Student: What is the target, and where does the binder sit?

Tutor: It is a carrier domain-containing protein from Saccharothrix. The site spans helical residues, including E58, D67, A70, T71, A74 and Q78, and loop residues, including G26, W62, H63 and T64. All structures and outcomes here are model predictions, not experimental measurements.

Student: Here is the target: MSSAKAVVGSILTGEFRIRPEDMKPGATLADLNIDSLTVVELIEAVGQELGVRISEHEVTQWHTIPDLVATVEAKLAQRSAEPGR

And the starting binder, a nanobody: QVQLQESGGGLVQPGGSLRLSCSASGSISRIYTMGWYRQALGKQRELVANIIDDGDTYYIDSVKGRFTISRDNAKNMVYLQMNSLKPEDTAVYFCNAFVLLLEDRGTTLLYWGQGTQVTVSS

Backbone model:
Amino acid sequence: MSSAKAVVGSILTGEFRIRPEDMKPGATLADLNIDSLTVVELIEAVGQELGVRISEHEVTQWHTIPDLVATVEAKLAQRSAEPGR
Amino acid sequence: QVQLQESGGGLVQPGGSLRLSCSASGSISRIYTMGWYRQALGKQRELVANIIDDGDTYYIDSVKGRFTISRDNAKNMVYLQMNSLKPEDTAVYFCNAFVLLLEDRGTTLLYWGQGTQVTVSS
């Protein structure tokens, strides 16, 4: 069960109006007409929903949707594995 | 750090073939997407092909059926077999890789190679 994948997909199809049939795994965000400014809005929406901070340096228009999901999953794992456990 | 190095570019005639290679080295925990991009003189860099870590591929329409992307995860290599080359394929070709770093869990970065020139001319 991947809550990160589900949330990213929901935000893309909902807030950003991306058609599910256009969301091919190897297509970049740029191929989906998500420019650099819209990437900032996307990572902000995803980060707010999932309680993680994603910087503009970590996700760009050259990333794929699986790349974005992987970034979010890494951020969530880092939060759970914080030093001092 | 992570470094990407391309090889395999050169001058070929129309209809010819080239195979590009790119190696990723350094402090790598995992590589997600690897890809090939190109930038022709006076134009913006554009995607050519991507391959994600499960093997799924994506190609732009102008190269479908002519180019094949593949990867060797054990060697951290990505390849682009380019067949039936046309003058419009002339560009600097860059590889990239989306990398999870060994040293800083949760840090993922997109790395680029320096590029290799492909020239298709009679």
């Amino acid at each position: 069960m991947s809550s990160a994948k589900a949330v990213v997909g929901s935000i893309l199809t909902g807030e950003f109006r991306i058609r599910p049939e256009d969301m091919k795994p190897g297509a970049t965000l740029a191929d989906l007409n998500i420019d650099s400014l819209t990437v900032v809005e996307l990572i902000e929406a995803v980060g707010q929903e999932l309680g993680v901070r994603i910087s503009e340096h970590e996700v760009t228009q050259w990333h794929t949707i699986p790349d974005l999901v992987a970034t979010v999953e890494a951020k969530l794992a880092q939060r759970s594995a914080e030093p001092g456990r | 750090q992570v470094q990407l190095q391309e090889s395999g570019g050169g001058l070929v005639q129309p209809g010819g073939s080239l195979r590009l290679s790119c190696s990723a080295s350094g402090s790598i925990s995992r590589i997600y997407t690897m890809g090939w991009y190109r930038q022709a003189l006076g134009k913006q860099r554009e995607l050519v092909a991507n391959i994600i870590d499960d093997g799924d591929t994506y190609y732009i329409d102008s190269v479908k059926g002519r180019f094949t992307i593949s990867r060797d995860n054990a060697k951290n290599m990505v390849y682009l077999q380019m067949n039936s080359l046309k003058p419009e394929d002339t560009a600097v070709y860059f590889c990239n890789a989306f990398v999870l770093l060994l040293e800083d869990r949760g840090t993922t970065l997109l790395y680029w190679g320096q590029g290799t020139q492909v020239t298709v001319s009679s």

Numbering runs sequentially along each chain, and every replacement is in the binder. Tell me if N50E, in CDR2, compromises binding.

Tutor: Yes, predicted binding is compromised. N50 lies against the target's G26 and hydrogen-bonds to its backbone, whereas the mutant has no reliable pose. A longer, charged glutamate may fit poorly against that loop.

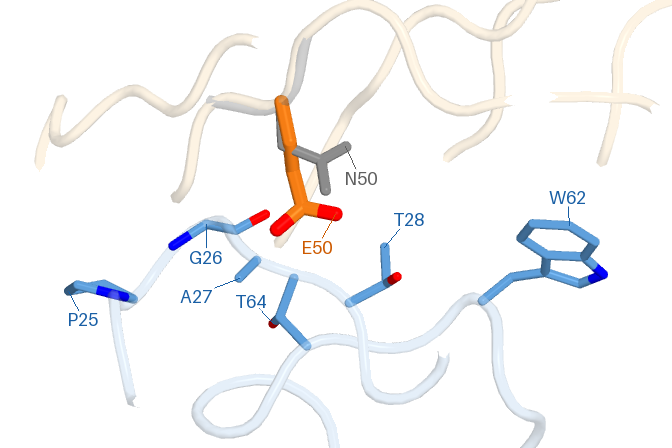
N50E laid onto the earlier pose near the target's G26, T28 and T64, with the old side chain gray, the new one orange and target residues blue. The close-ups each come from a single predicted structure, whose polar contacts are dashed; the text counts only contacts that most of the models share.

Student: If N50S were made, would binding suffer?

Tutor: Yes, it is expected to suffer. Again the model cannot place the binder with confidence. Serine may be too short to keep the bond to G26, on which this design seems to rely.

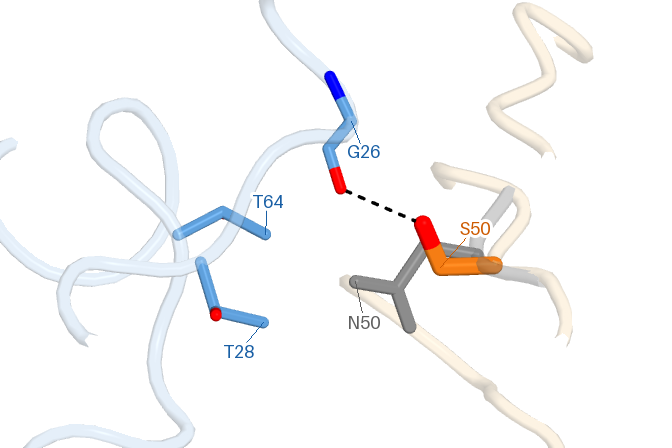
N50S near the target's G26, T28 and T64.

Student: Assess whether L100V, in CDR3, damages binding.

Tutor: It does, by prediction. The mutant has no dependable pose, yet L100 makes no consistent target contact, so the contacts don't explain the loss.

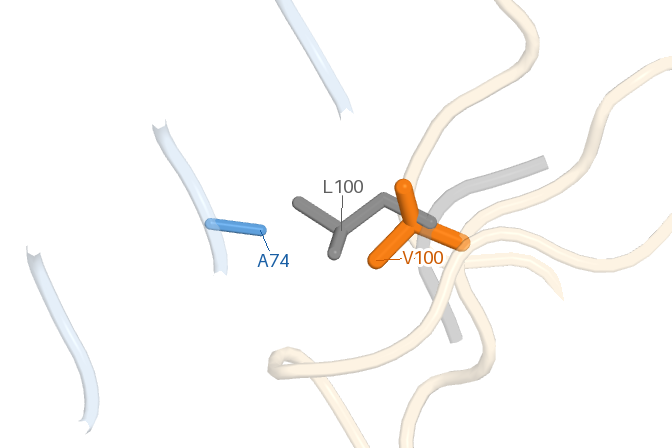
L100V near the target's A74.

Student: Predict which way R105Q, also in CDR3, shifts affinity.

Tutor: Neither way; predicted affinity is about unchanged. R105 hydrogen-bonds through its backbone to the target's Q78, while glutamine only grazes that residue. The bond seems dispensable.

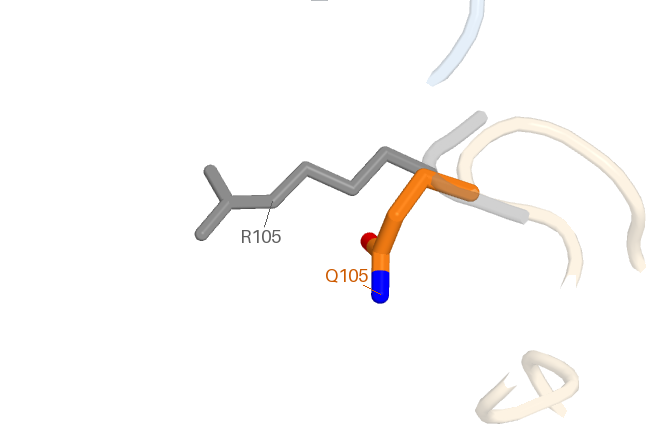
R105Q, with no target residue close enough to draw.

Student: Does R105Y compromise binding?

Tutor: No, modelled binding is intact. Tyrosine also trades the backbone bond for a faint touch on Q78, suggesting that neither charge nor ring matters much here.

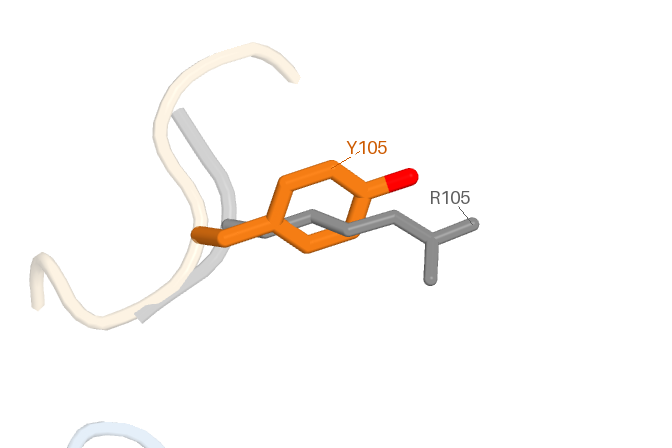
R105Y, with no target residue near enough to show.

Student: Would binding suffer with F98L, in CDR3?

Tutor: No, it is predicted to improve greatly. Leucine rests against the target's H63 and D67, as phenylalanine does, but the surroundings shift. The binder's R45 gains contact with W62, L47 with G26, and Y58 with P25. Its T33 loses a hydrogen bond to T64, and N50 lets go of G26. The smaller side chain may let the surfaces settle together better. This becomes the best design so far.

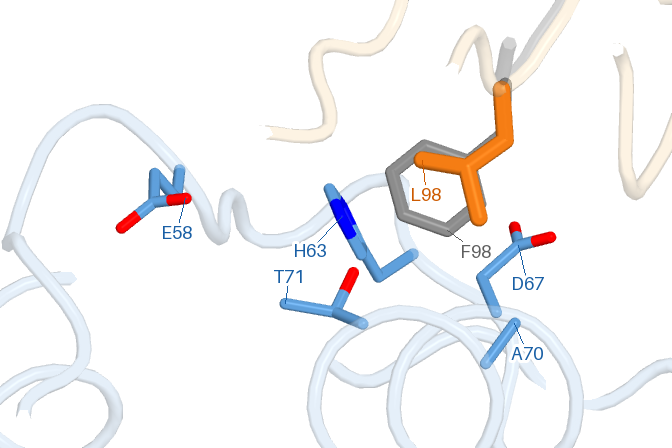
F98L near the target's H63, D67 and T71.

Student: With F98L kept, assess whether L100D damages binding.

Tutor: It doesn't; computed binding is stable. Both side chains just brush the target's A74, which the binder's Y32 now contacts too. A charge seems tolerable at this edge, but the design keeps leucine.

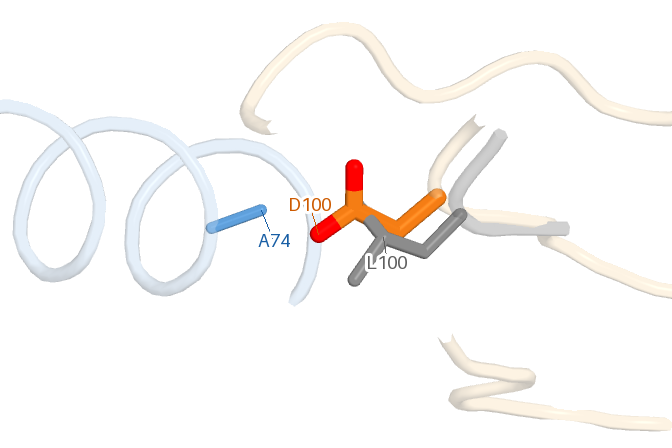
L100D beside the target's A74.

Student: Which way does Y58F, in CDR2, move affinity?

Tutor: Neither way, in the prediction. Both rings lie against the target's P25 and G26, so the hydroxyl appears unnecessary. Y32 again picks up A74.

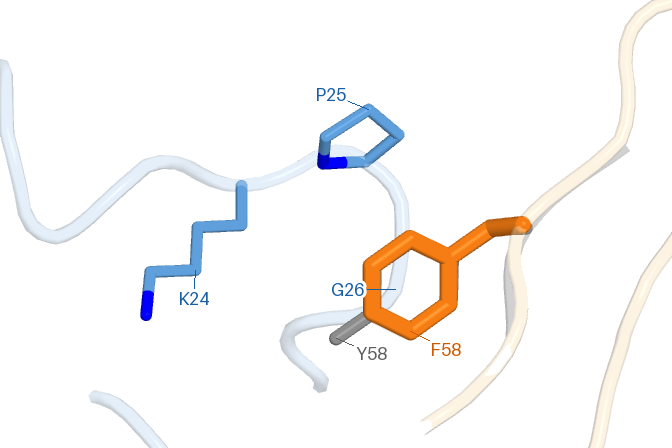
Y58F with the target's K24, P25 and G26.

Student: Tell me if Y32F, in CDR1, compromises binding.

Tutor: No, it is expected to hold. Tyrosine sits against the target's A70, and phenylalanine covers both A70 and A74. These alanines offer a nonpolar surface for either ring, but the added contact brings no clear gain.

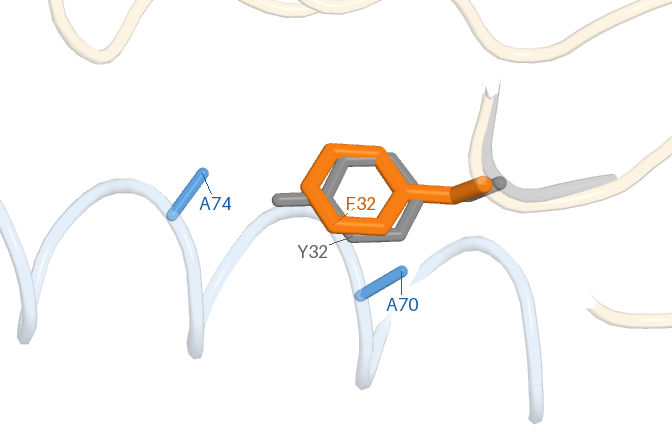
Y32F with the target's A70 and A74.

Student: If L98M were made, would binding suffer?

Tutor: Yes, predicted binding suffers. Methionine still meets the target's H63 and D67, but the binder's R45 loses W62, L47 loses G26, and R105 loses Q78. Branched, compact leucine may seat the binder better than either a flexible chain or a bulky ring, so it stays.

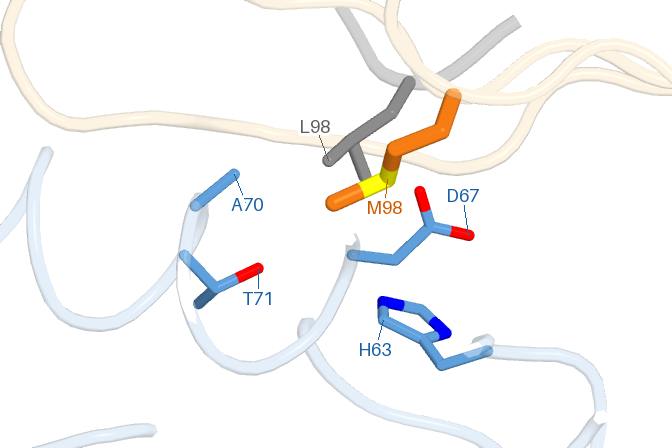
L98M near the target's H63, D67 and T71.

Student: Assess whether T33Y, in CDR1, damages binding.

Tutor: It does, severely, according to the model. T33 nestles against the target's D67 and hydrogen-bonds to it, while the mutant yields no trustworthy pose. Tyrosine has a hydroxyl too, but its ring is probably too large for this spot.

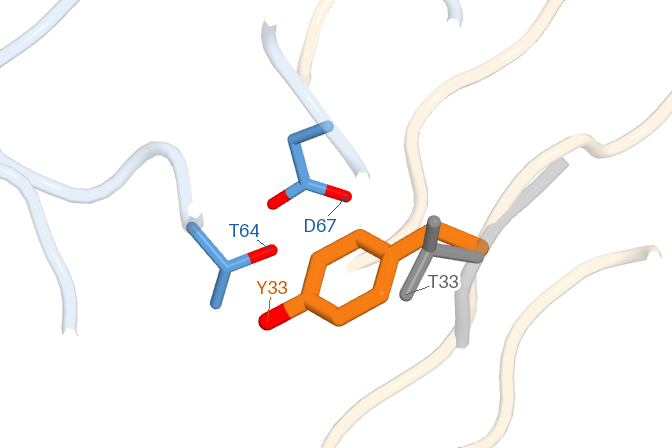
T33Y laid onto the earlier pose beside the target's T64 and D67.

Student: Which way does N50S shift affinity now that F98L is present?

Tutor: Neither; predicted affinity stays about level. N50 now only skims the target's T64, and serine makes no lasting contact. With the G26 bond already gone, there is apparently little to lose. The same replacement can fare differently on a different background.

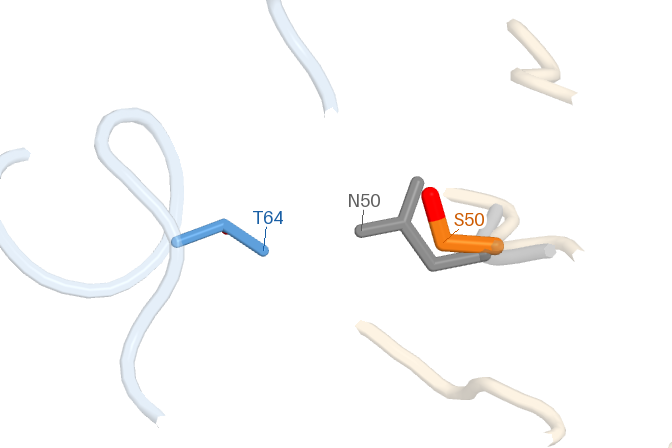
N50S beside the target's T64.

Student: Does T108A, in CDR3, compromise binding?

Tutor: It doesn't; it strengthens predicted binding. Threonine hydrogen-bonds to the target's T71, whereas alanine only lightly meets E58 and T71. The binder also loses packing of Y37 against W62, L98 against H63, and R105 against Q78. These losses don't explain the gain, though a smaller residue might ease the loop's fit. The best design so far now carries F98L and T108A.

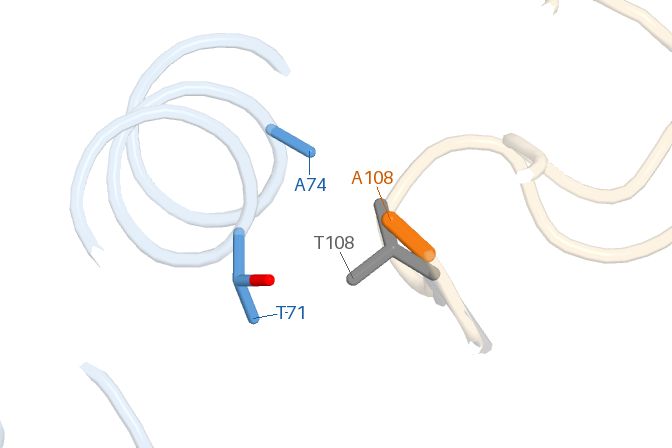
T108A near the target's T71 and A74.

Student: Would binding suffer with Y58T?

Tutor: No, it should hold steady in the model. Threonine keeps contact with the target's G26 but gives up P25, so a ring seems optional. The design retains tyrosine.

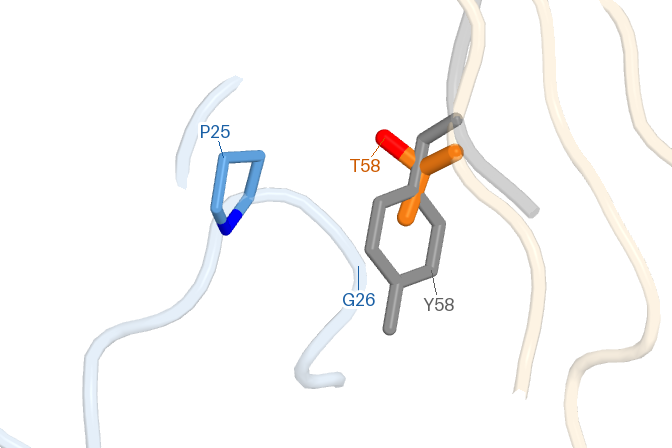
Y58T with the target's P25 and G26.

Student: Assess whether L110F, in CDR3, damages binding.

Tutor: It doesn't; computed binding improves. Leucine lies against the target's W62 and H63, and phenylalanine keeps both while reaching D67. A broad ring plausibly suits those aromatic neighbors and fills more space. L110F joins the best design so far.

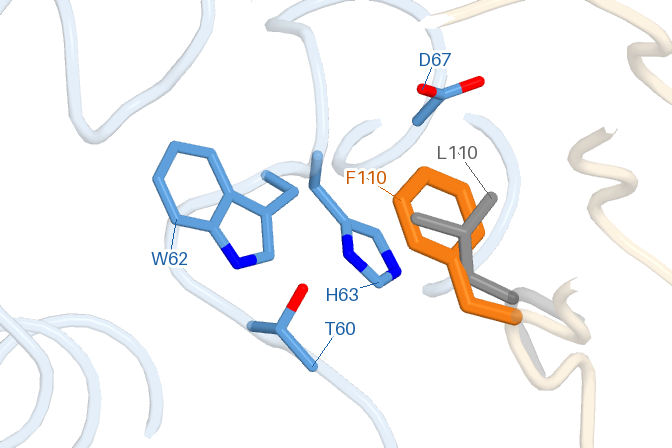
L110F with the target's W62, H63 and D67.

Student: Predict which way R105P shifts affinity.

Tutor: Neither way; expected affinity is much the same. Arginine now only brushes the target's A74 and Q78, while proline sits against Q78. Even this rigid residue seems tolerated, but it isn't carried forward.

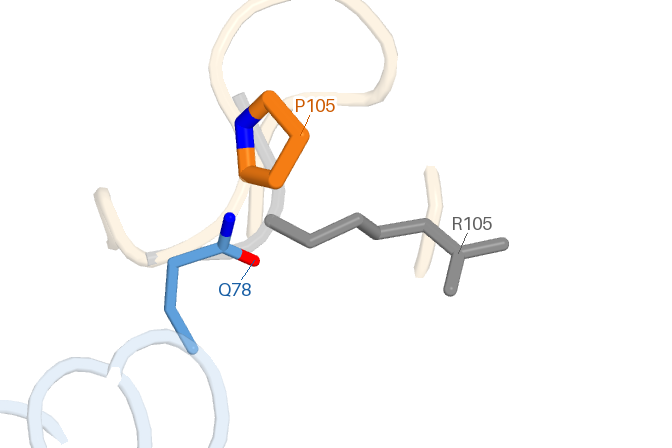
R105P beside the target's Q78.

Student: Which design is best overall?

Tutor: The one with F98L, T108A and L110F. It is predicted to bind far better than the start, with a confidently modelled interface: QVQLQESGGGLVQPGGSLRLSCSASGSISRIYTMGWYRQALGKQRELVANIIDDGDTYYIDSVKGRFTISRDNAKNMVYLQMNSLKPEDTAVYFCNALVLLLEDRGTALFYWGQGTQVTVSS

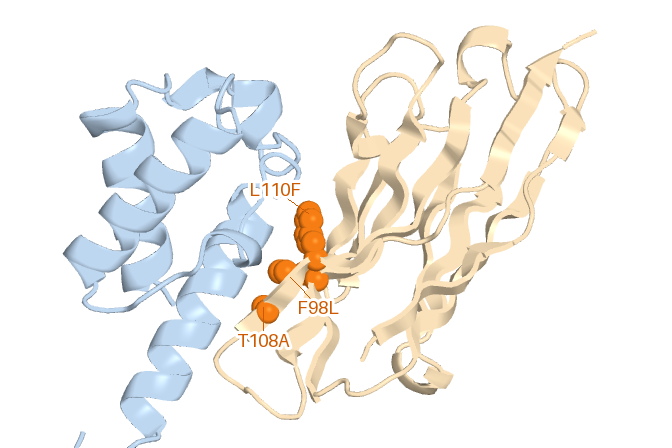
The final complex, with the target pale blue, the binder pale orange and side chains that differ from the start as orange spheres.

Student: So what does this target want from a binder?

Tutor: The predictions favor good coverage of its W62, H63 and D67. The binder's framework residues Y37, R45 and W112 gather around W62, with Y37 hydrogen-bonding to its backbone. Position 110 favors an aromatic ring spanning that patch, position 98 a compact leucine against D67, and position 33 a small, polar threonine bonding to D67. At 108, alanine is preferred to threonine.

Around this core, the binder's L47 and Y58 meet G26, and Y32 meets A70. In CDR3, D104 hydrogen-bonds to Q78 and the G106 backbone to K75, while T107 and L109 lie against E58, with L109 also reaching H57. Positions 32, 58 and 105 accept the alternatives tried, without benefit.

The predictions argue against tyrosine at 33 and phenylalanine or methionine at 98. They also disfavor valine at 100 and glutamate or serine at 50 in the starting design, although serine is tolerated once leucine occupies 98.